The target is arsenate reductase (glutaredoxin).

Target sequence: MKKIYHLGSCSTCKRILKELEPLDGVALQEIKTEPITADQLEAMKNRAGSYENLFSRRAMLFRQKELHKKKLTENDYKNLILEHYTFLKRPVILLEDKIFIGNSKKVVNAAKGILHS

Starting antibody Fv, with each chain numbered sequentially: VH: EVQLVQSGAEVKKPGASVKVSCKASGYTITDYLTHWVRQAPGQGLEWIGGIDPYGGYTKYRQKFQGRVTMTADTSTSTVYMELSSLRSEDTAVYYCARYGGIYEGDGEYYAIGVWGQGTLVTVSS VL: DVQVTQSPSSLSASVGDRVTITCRSSQSLYDDVVGNLLSWYLHKPGKAPQLLIYEASNRASGVPDRFSGSGSGTDFTLTISSLQPEDFATYYCMQLLYYPLTFGQGTKVEIK

Folding the sequences together gives this model.
Amino acid sequence: MKKIYHLGSCSTCKRILKELEPLDGVALQEIKTEPITADQLEAMKNRAGSYENLFSRRAMLFRQKELHKKKLTENDYKNLILEHYTFLKRPVILLEDKIFIGNSKKVVNAAKGILHS
Amino acid sequence: EVQLVQSGAEVKKPGASVKVSCKASGYTITDYLTHWVRQAPGQGLEWIGGIDPYGGYTKYRQKFQGRVTMTADTSTSTVYMELSSLRSEDTAVYYCARYGGIYEGDGEYYAIGVWGQGTLVTVSS
Amino acid sequence: DVQVTQSPSSLSASVGDRVTITCRSSQSLYDDVVGNLLSWYLHKPGKAPQLLIYEASNRASGVPDRFSGSGSGTDFTLTISSLQPEDFATYYCMQLLYYPLTFGQGTKVEIK
């Protein structure tokens, strides 16, 4: 299974998707208009090792909800990601049993290498 | 072109309510937080609160809690702020503003960068 | 609430002068995920505030390069390298790391 979870309004995601072209055989899901399901998130978590590894502390609501003041559990991370699309780190790139999370050059280059090898 | 256009000036008596509109164009309001800031005559800028139009989450400055309500209508791309139990010290220019941005390279922009033109609310007997 | 205090409250300067405005926060505005969440605004009567600097040191789009921001943690500076006649305004710093969001009291810059 080859799949990318992304946000269409995010210029960083758009740039990354273009850099990863060609995307033949890769499913795309825009996470604002097609919200991720609990099953989809669990599949990501099983590859990432934790919901925390998928959770974005860069989300504007992280500060506005004052989550920085709390000790968040795995269940908290799961529920927050399902509650609001901005709490999922993006993009999330699934290539078979491998996962690549976020926008760093190192992560994107690793995904690109495996996708086109 | 990204733009926030607010409703016109209002004159109110003490104890009344005011509802200010903020119509967005050139972007989708559910992609950003919207904040409200005011400036009373001779005073600095004061944050009132903010709303996430996607889920309707709101956060208000404590002094306004119980008197302010922020709402969004995504079908008209409009955010509203209603302030009740008006007092003379509520006389101010009220601004709506967009928090965050979409830019070439990265859409994560931790600042309030797009502002409405302001709405003067005058509270007098 | 996080208090941000500007200095000076007002100043007069001539065209071409270097102007420095400082902003001090009652607690650190640094976070290891989002950096220093301190912004600078220019505000003229009858106009909306204009973003100059975000995240302490980044110039907003369309802002002339004579404007620069520096500092971290609790101490921040806005510098105007060569003051122009259109720079007459009140300048505000704003912290965005903690709620409620708070502004400095403002610095009025008058052209001599």

Every structure and outcome here comes from computation, not from measurement.

## Design 1

Is predicted binding lost with heavy Y99S and Y110V?

Yes, it declines sharply. In the starting design, which is the first template, heavy Tyr99 rests against target Met60, while heavy Tyr110 lies against target Arg58 and hydrogen-bonds to its backbone. With both rings gone, no reliable complex emerges. Serine and valine may be too short to cover this surface, though their effects cannot be separated.

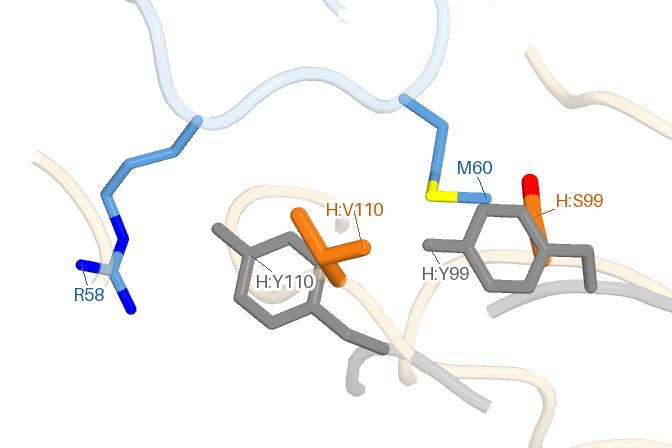
Heavy Y99S and Y110V near target Arg58 and Met60, with old side chains gray, new ones orange and target residues blue. Only one of the repeated predictions is pictured each time, with dashes for its possible hydrogen bonds; the text counts only contacts that most of the models share.

## Design 2

Is heavy Y110L alone a neutral change for modelled binding?

No, it is very detrimental. Leucine only grazes target Arg58, Met60 and Arg63, and its side chain cannot replace tyrosine's hydrogen bond to the Arg58 backbone. The salt bridge from light Asp31 to target Arg63 also disappears, despite some new light-chain packing. This template seems to depend on the tyrosine to hold Arg58.

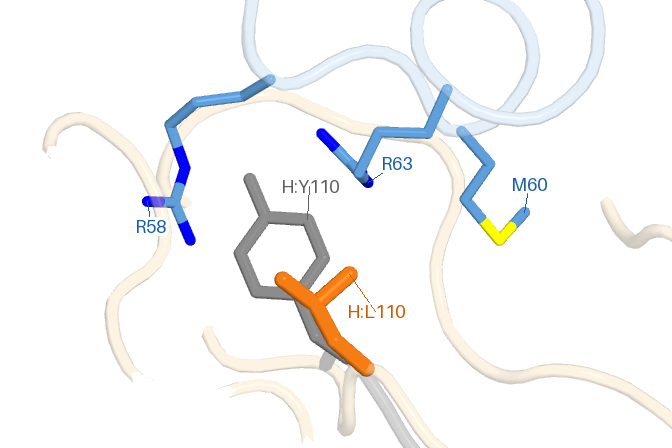
Heavy Y110L beside target Arg58, Met60 and Arg63.

## Design 3

Do light A56G and L97F do anything to predicted binding?

Yes, they weaken it. Light Leu97 touches target Arg63 and hydrogen-bonds to it through its own backbone. Phenylalanine keeps the packing and reaches target His68 but loses the bond, perhaps because its bulk displaces the loop. Light position 56 has no stable target contact in either form, although glycine could act indirectly.

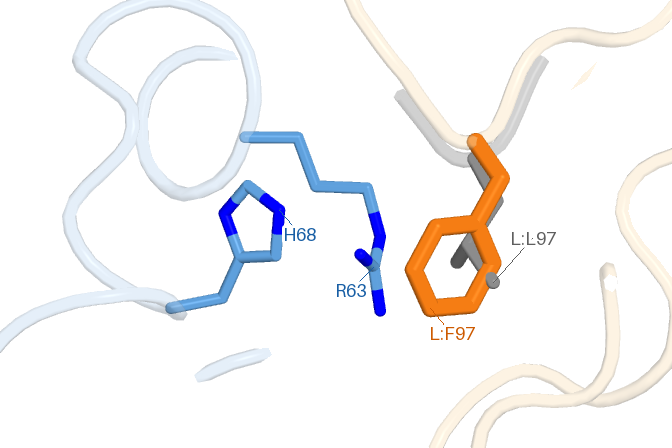
Light L97F beside target Arg63 and His68.

## Design 4

Plainly put, does heavy Y99V with light D32E help or harm?

The pair badly harms predicted binding. In the template, heavy Tyr99 meets target Met60 and light Asp32 just brushes target Arg57. The variant cannot be placed on the target with confidence. Losing the aromatic ring is the likelier cause, but neither substitution is tested alone.

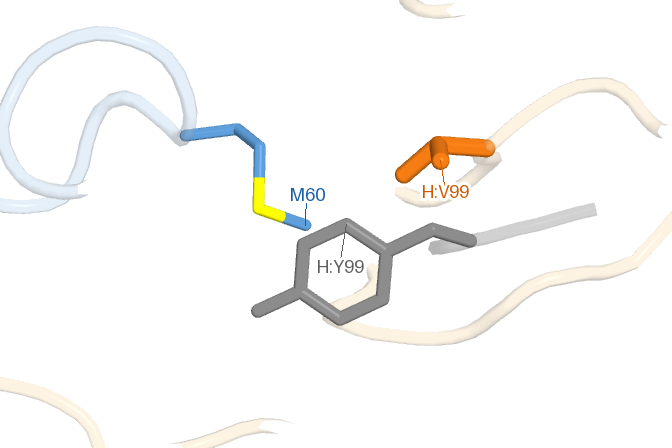
Heavy Y99V beside target Met60.

## Design 5

Should heavy D52N be avoided?

Yes, computed binding drops steeply. Heavy Asp52 sits against target Leu61 and hydrogen-bonds to target His84, whereas asparagine keeps only the Leu61 contact. The two side chains are nearly the same size, which suggests that the histidine's partner needs the charge or accepting oxygens of a carboxylate.

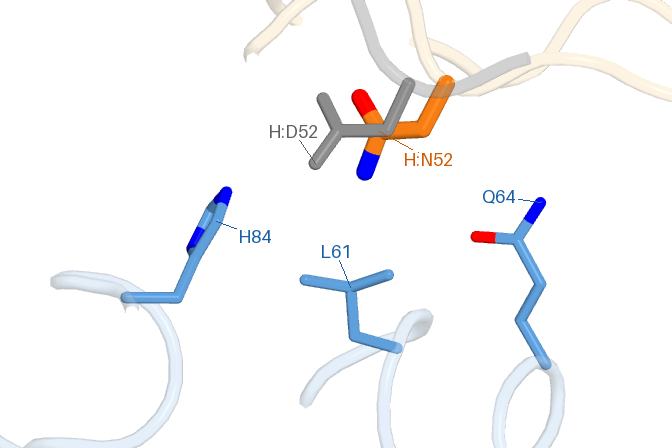
Heavy D52N among target Leu61, Gln64 and His84.

## Design 6

After heavy L33Q, is the binder expected to attach better than before?

Yes, it is predicted to attach better. Glutamine preserves leucine's contact with target Met60 and adds a hydrogen bond to target Gln64. Light Tyr99 also gains a bond to Gln64, and heavy Lys59 gains one to its backbone. The amide appears to complete a polar network without sacrificing packing. This design becomes the template.

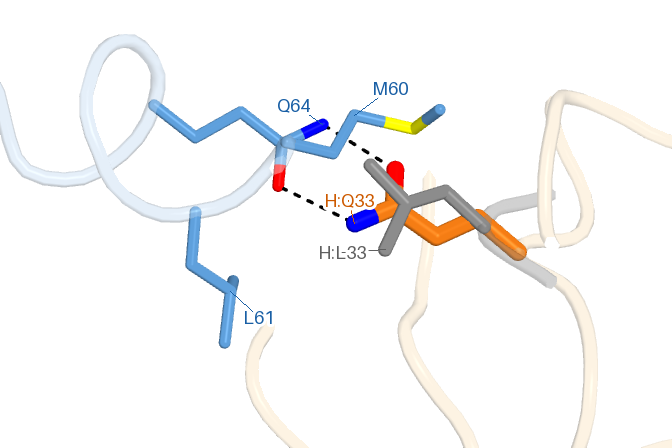
Heavy L33Q among target Met60, Leu61 and Gln64.

## Design 7

Is binding lost in the model with heavy Y109V and light V33T?

Yes, predicted binding falls a long way, leaving no dependable pose. In the template, heavy Tyr109 covers target Met60 and bonds to its backbone. Light Val33 nestles against target Arg57 and Arg58, with a backbone hydrogen bond to the latter. Removing the tyrosine, putting a hydroxyl into the valine's packing site, or both could be responsible.

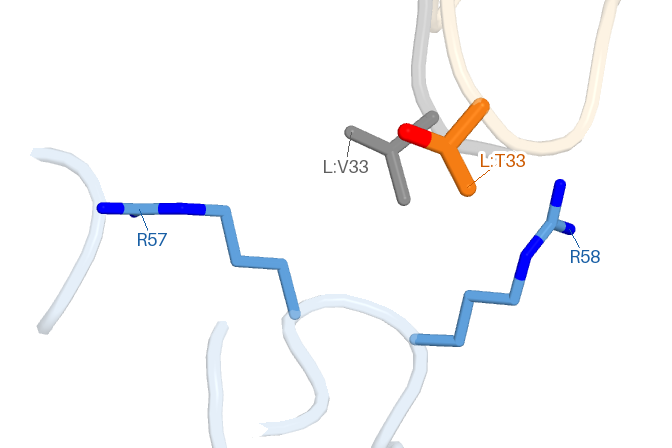
Light V33T near target Arg57 and Arg58, with the variant laid onto the template's pose.

## Design 8

Are heavy E104R and light D31S together neutral for binding?

No, they are predicted to be highly detrimental, and no convincing complex forms. The template sets heavy Glu104 against target Arg58 and pairs light Asp31 with target Arg63 in a salt bridge. Removing two negative charges and adding a positive one probably suits this arginine-rich surface poorly.

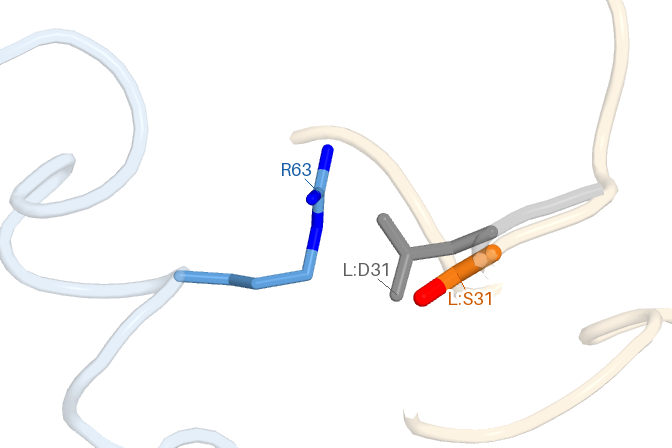
Light D31S near target Arg63, with the variant laid onto the template's pose.

## Design 9

Do heavy D31T and E104S affect binding at all?

Yes, they weaken it in the prediction. The salt bridge from heavy Asp31 to target Lys32 becomes a hydrogen bond from threonine, and heavy Ser104 scarcely reaches target Arg58, which the glutamate touches. Each substitution removes an acid beside a basic residue, so either may contribute.

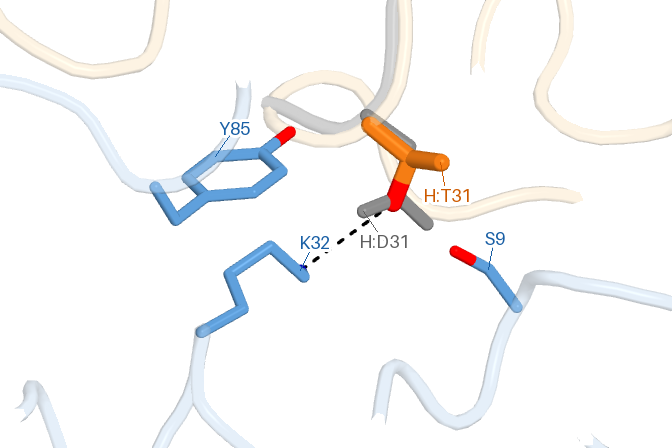
Heavy D31T among target Ser9, Lys32 and Tyr85.

## Design 10

Does heavy Y109H help or harm modelled binding?

It harms it. Heavy Tyr109 both presses on target Met60 and hydrogen-bonds to its backbone, while histidine makes only glancing contact. The smaller ring seems to lack the reach for either job. A new salt bridge from heavy Glu108 to target Arg90 does not make up the difference.

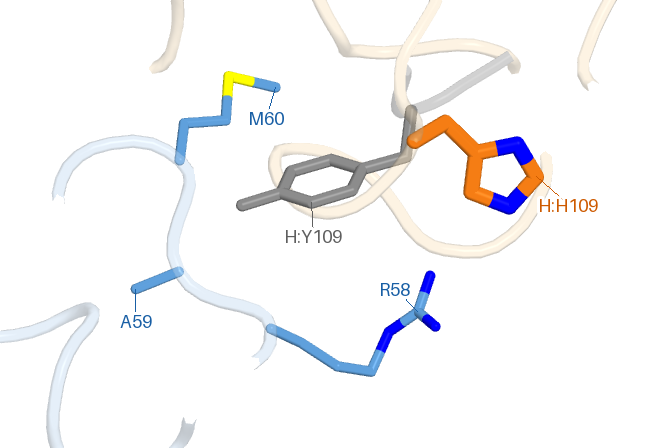
Heavy Y109H beside target Arg58, Ala59 and Met60.

## Design 11

Should the pairing of heavy I29L and G101Y be avoided?

No, it boosts predicted binding. Heavy Gly101 hardly meets target Met60, but tyrosine reaches the backbone of target Arg58 and hydrogen-bonds to it. Salt bridges also form from heavy Asp106 to target Arg15 and from heavy Glu108 to target Arg90. Heavy position 29 has no lasting target contact either way, so the tyrosine is the likelier contributor, though this is unproven. Both substitutions join the template.

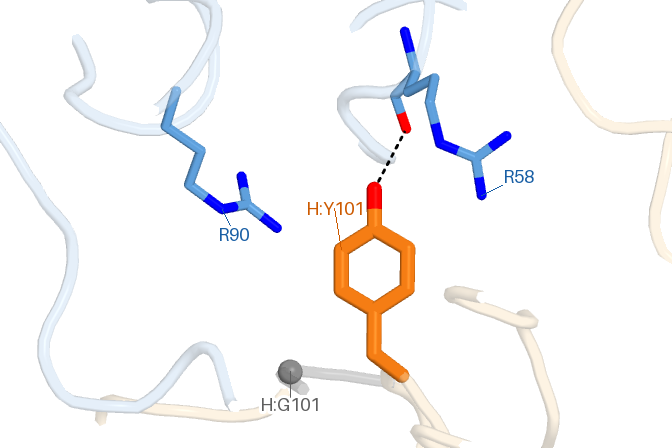
Heavy G101Y near target Arg58 and Arg90, with the old binder laid onto the new pose.

## Design 12

With heavy Y57F and light L97H, does the binder attach better than before?

No, it is expected to attach less well. Heavy Phe57 still lies across target Leu61, Gln64 and Lys65, but without the hydroxyl it loses the bond to the Gln64 backbone. Light His97 gives up leucine's packing and backbone hydrogen bond with target Arg63. Either loss could matter.

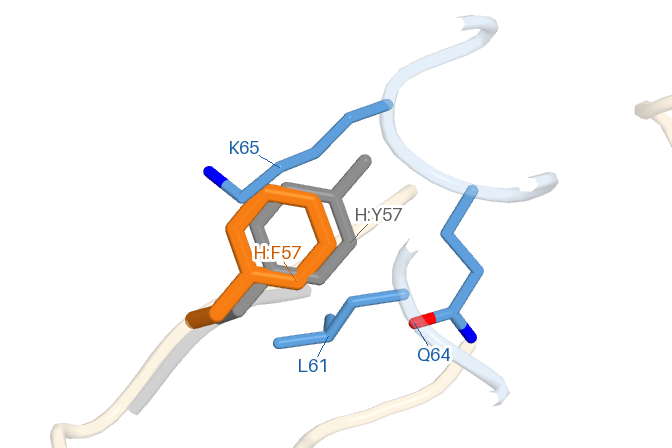
Heavy Y57F beside target Leu61, Gln64 and Lys65.

## Design 13

Is predicted binding lost with heavy G55S and Y110L?

No, it is gained. Heavy Ser55 makes a faint new contact with target His84. Heavy Leu110 stays against target Met60 but gives up tyrosine's packing on target Arg58 and its bonds to both residues' backbones. Meanwhile heavy Tyr101, already bonded to Arg58, now packs against it too.

That may explain the contrast with design 2, where Y110L has no Tyr101 to take over. However, the templates differ elsewhere as well, and G55S may share the credit. Both substitutions enter the template.

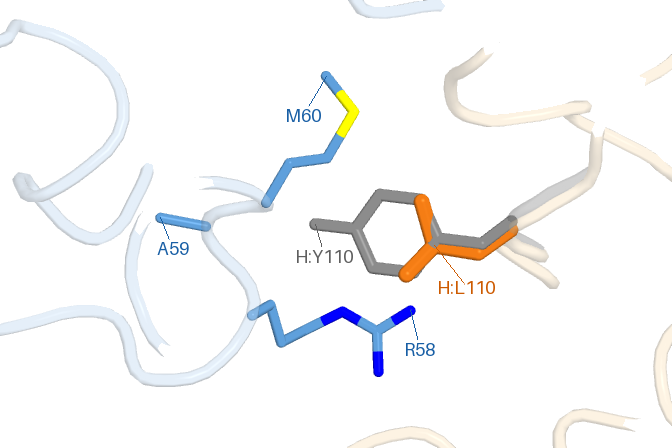
Heavy Y110L beside target Arg58, Ala59 and Met60.

## Design 14

Is heavy L110F with light V33I a neutral change?

No, it is severely detrimental to computed binding. Heavy position 110 trades target Met60 for Arg58, while light Ile33 keeps target Arg57 but lets go of Arg58. The binder shifts, and heavy Tyr101 and Glu108 lose a hydrogen bond and a salt bridge to Arg58, respectively. The two larger side chains may crowd this region.

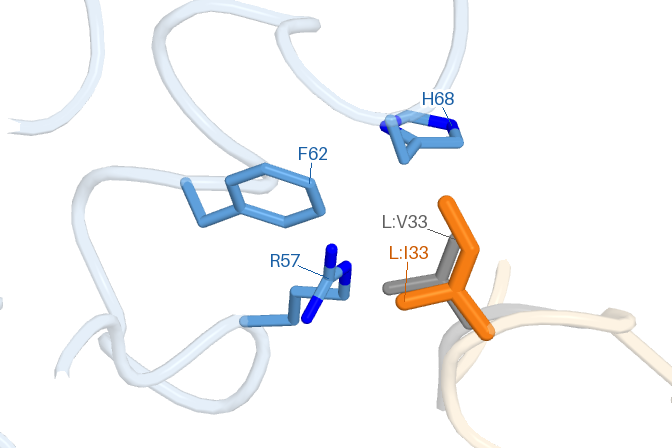
Light V33I near target Arg57, Phe62 and His68, with the old binder laid onto the new pose.

## Design 15

Does heavy E108Y do anything to binding?

Yes, it is predicted to weaken it greatly. Heavy Glu108 touches and hydrogen-bonds to target Thr12, and holds target Arg58 through a salt bridge and a backbone hydrogen bond. With tyrosine, no trustworthy pose remains. A bulky neutral ring presumably cannot stand in for the carboxylate linking these residues.

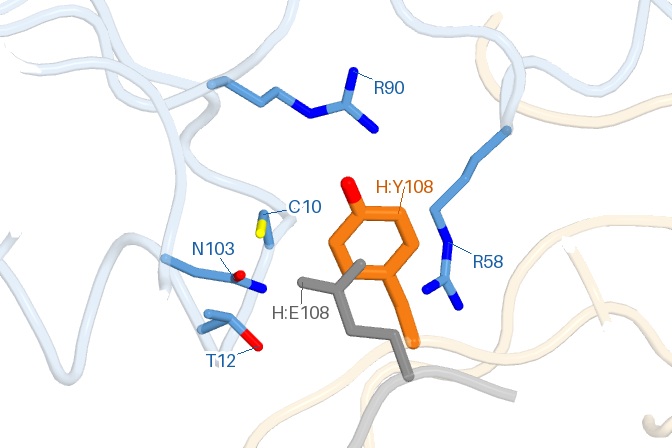
Heavy E108Y among target Cys10, Thr12, Arg58, Arg90 and Asn103.

## The resulting binder

Which design fares best overall?

Design 13 does, with far better predicted binding than the start. It carries heavy I29L, L33Q, G55S, G101Y and Y110L, and its light chain is unchanged.

Final sequence: VH: EVQLVQSGAEVKKPGASVKVSCKASGYTLTDYQTHWVRQAPGQGLEWIGGIDPYSGYTKYRQKFQGRVTMTADTSTSTVYMELSSLRSEDTAVYYCARYGYIYEGDGEYLAIGVWGQGTLVTVSS VL: DVQVTQSPSSLSASVGDRVTITCRSSQSLYDDVVGNLLSWYLHKPGKAPQLLIYEASNRASGVPDRFSGSGSGTDFTLTISSLQPEDFATYYCMQLLYYPLTFGQGTKVEIK

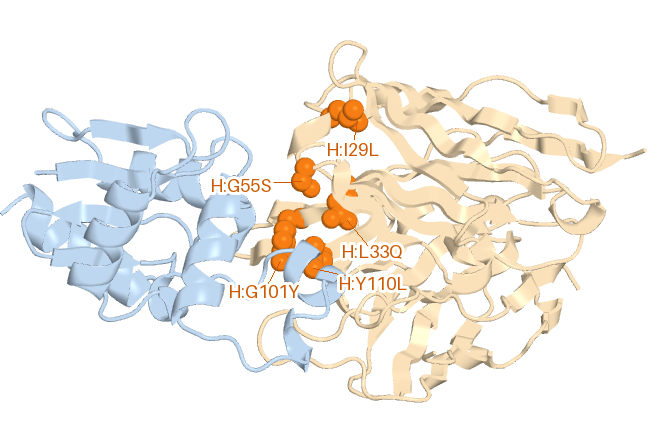
The final complex, with the target pale blue, the binder pale orange and side chains that differ from the start as orange spheres.

## What the target wants

What do the predictions favor?

They favor acids facing the target's basic residues: heavy Asp31 at Lys32, heavy Asp106 at Arg15, heavy Glu108 at Arg58 and light Asp31 at Arg63. Target His84 likewise prefers aspartate to asparagine at heavy position 52.

Along target Arg58 to Gln64, they favor side chains that combine packing with hydrogen bonding, as heavy Gln33, Tyr57 and Tyr101 do. Tyrosine is also worth keeping at heavy positions 99 and 109, near target Met60. Leucine at heavy position 110 fares well only in the design that also has heavy Tyr101 and Ser55. Light Val33 and Leu97 suit the target's arginines with modest aliphatic side chains and backbone hydrogen bonds.

The predictions argue against neutralizing the interface acids, shrinking heavy Tyr99 or Tyr109, and making light Val33 or Leu97 bulkier or more polar. The evidence for heavy Tyr99 and the light positions comes only from paired substitutions.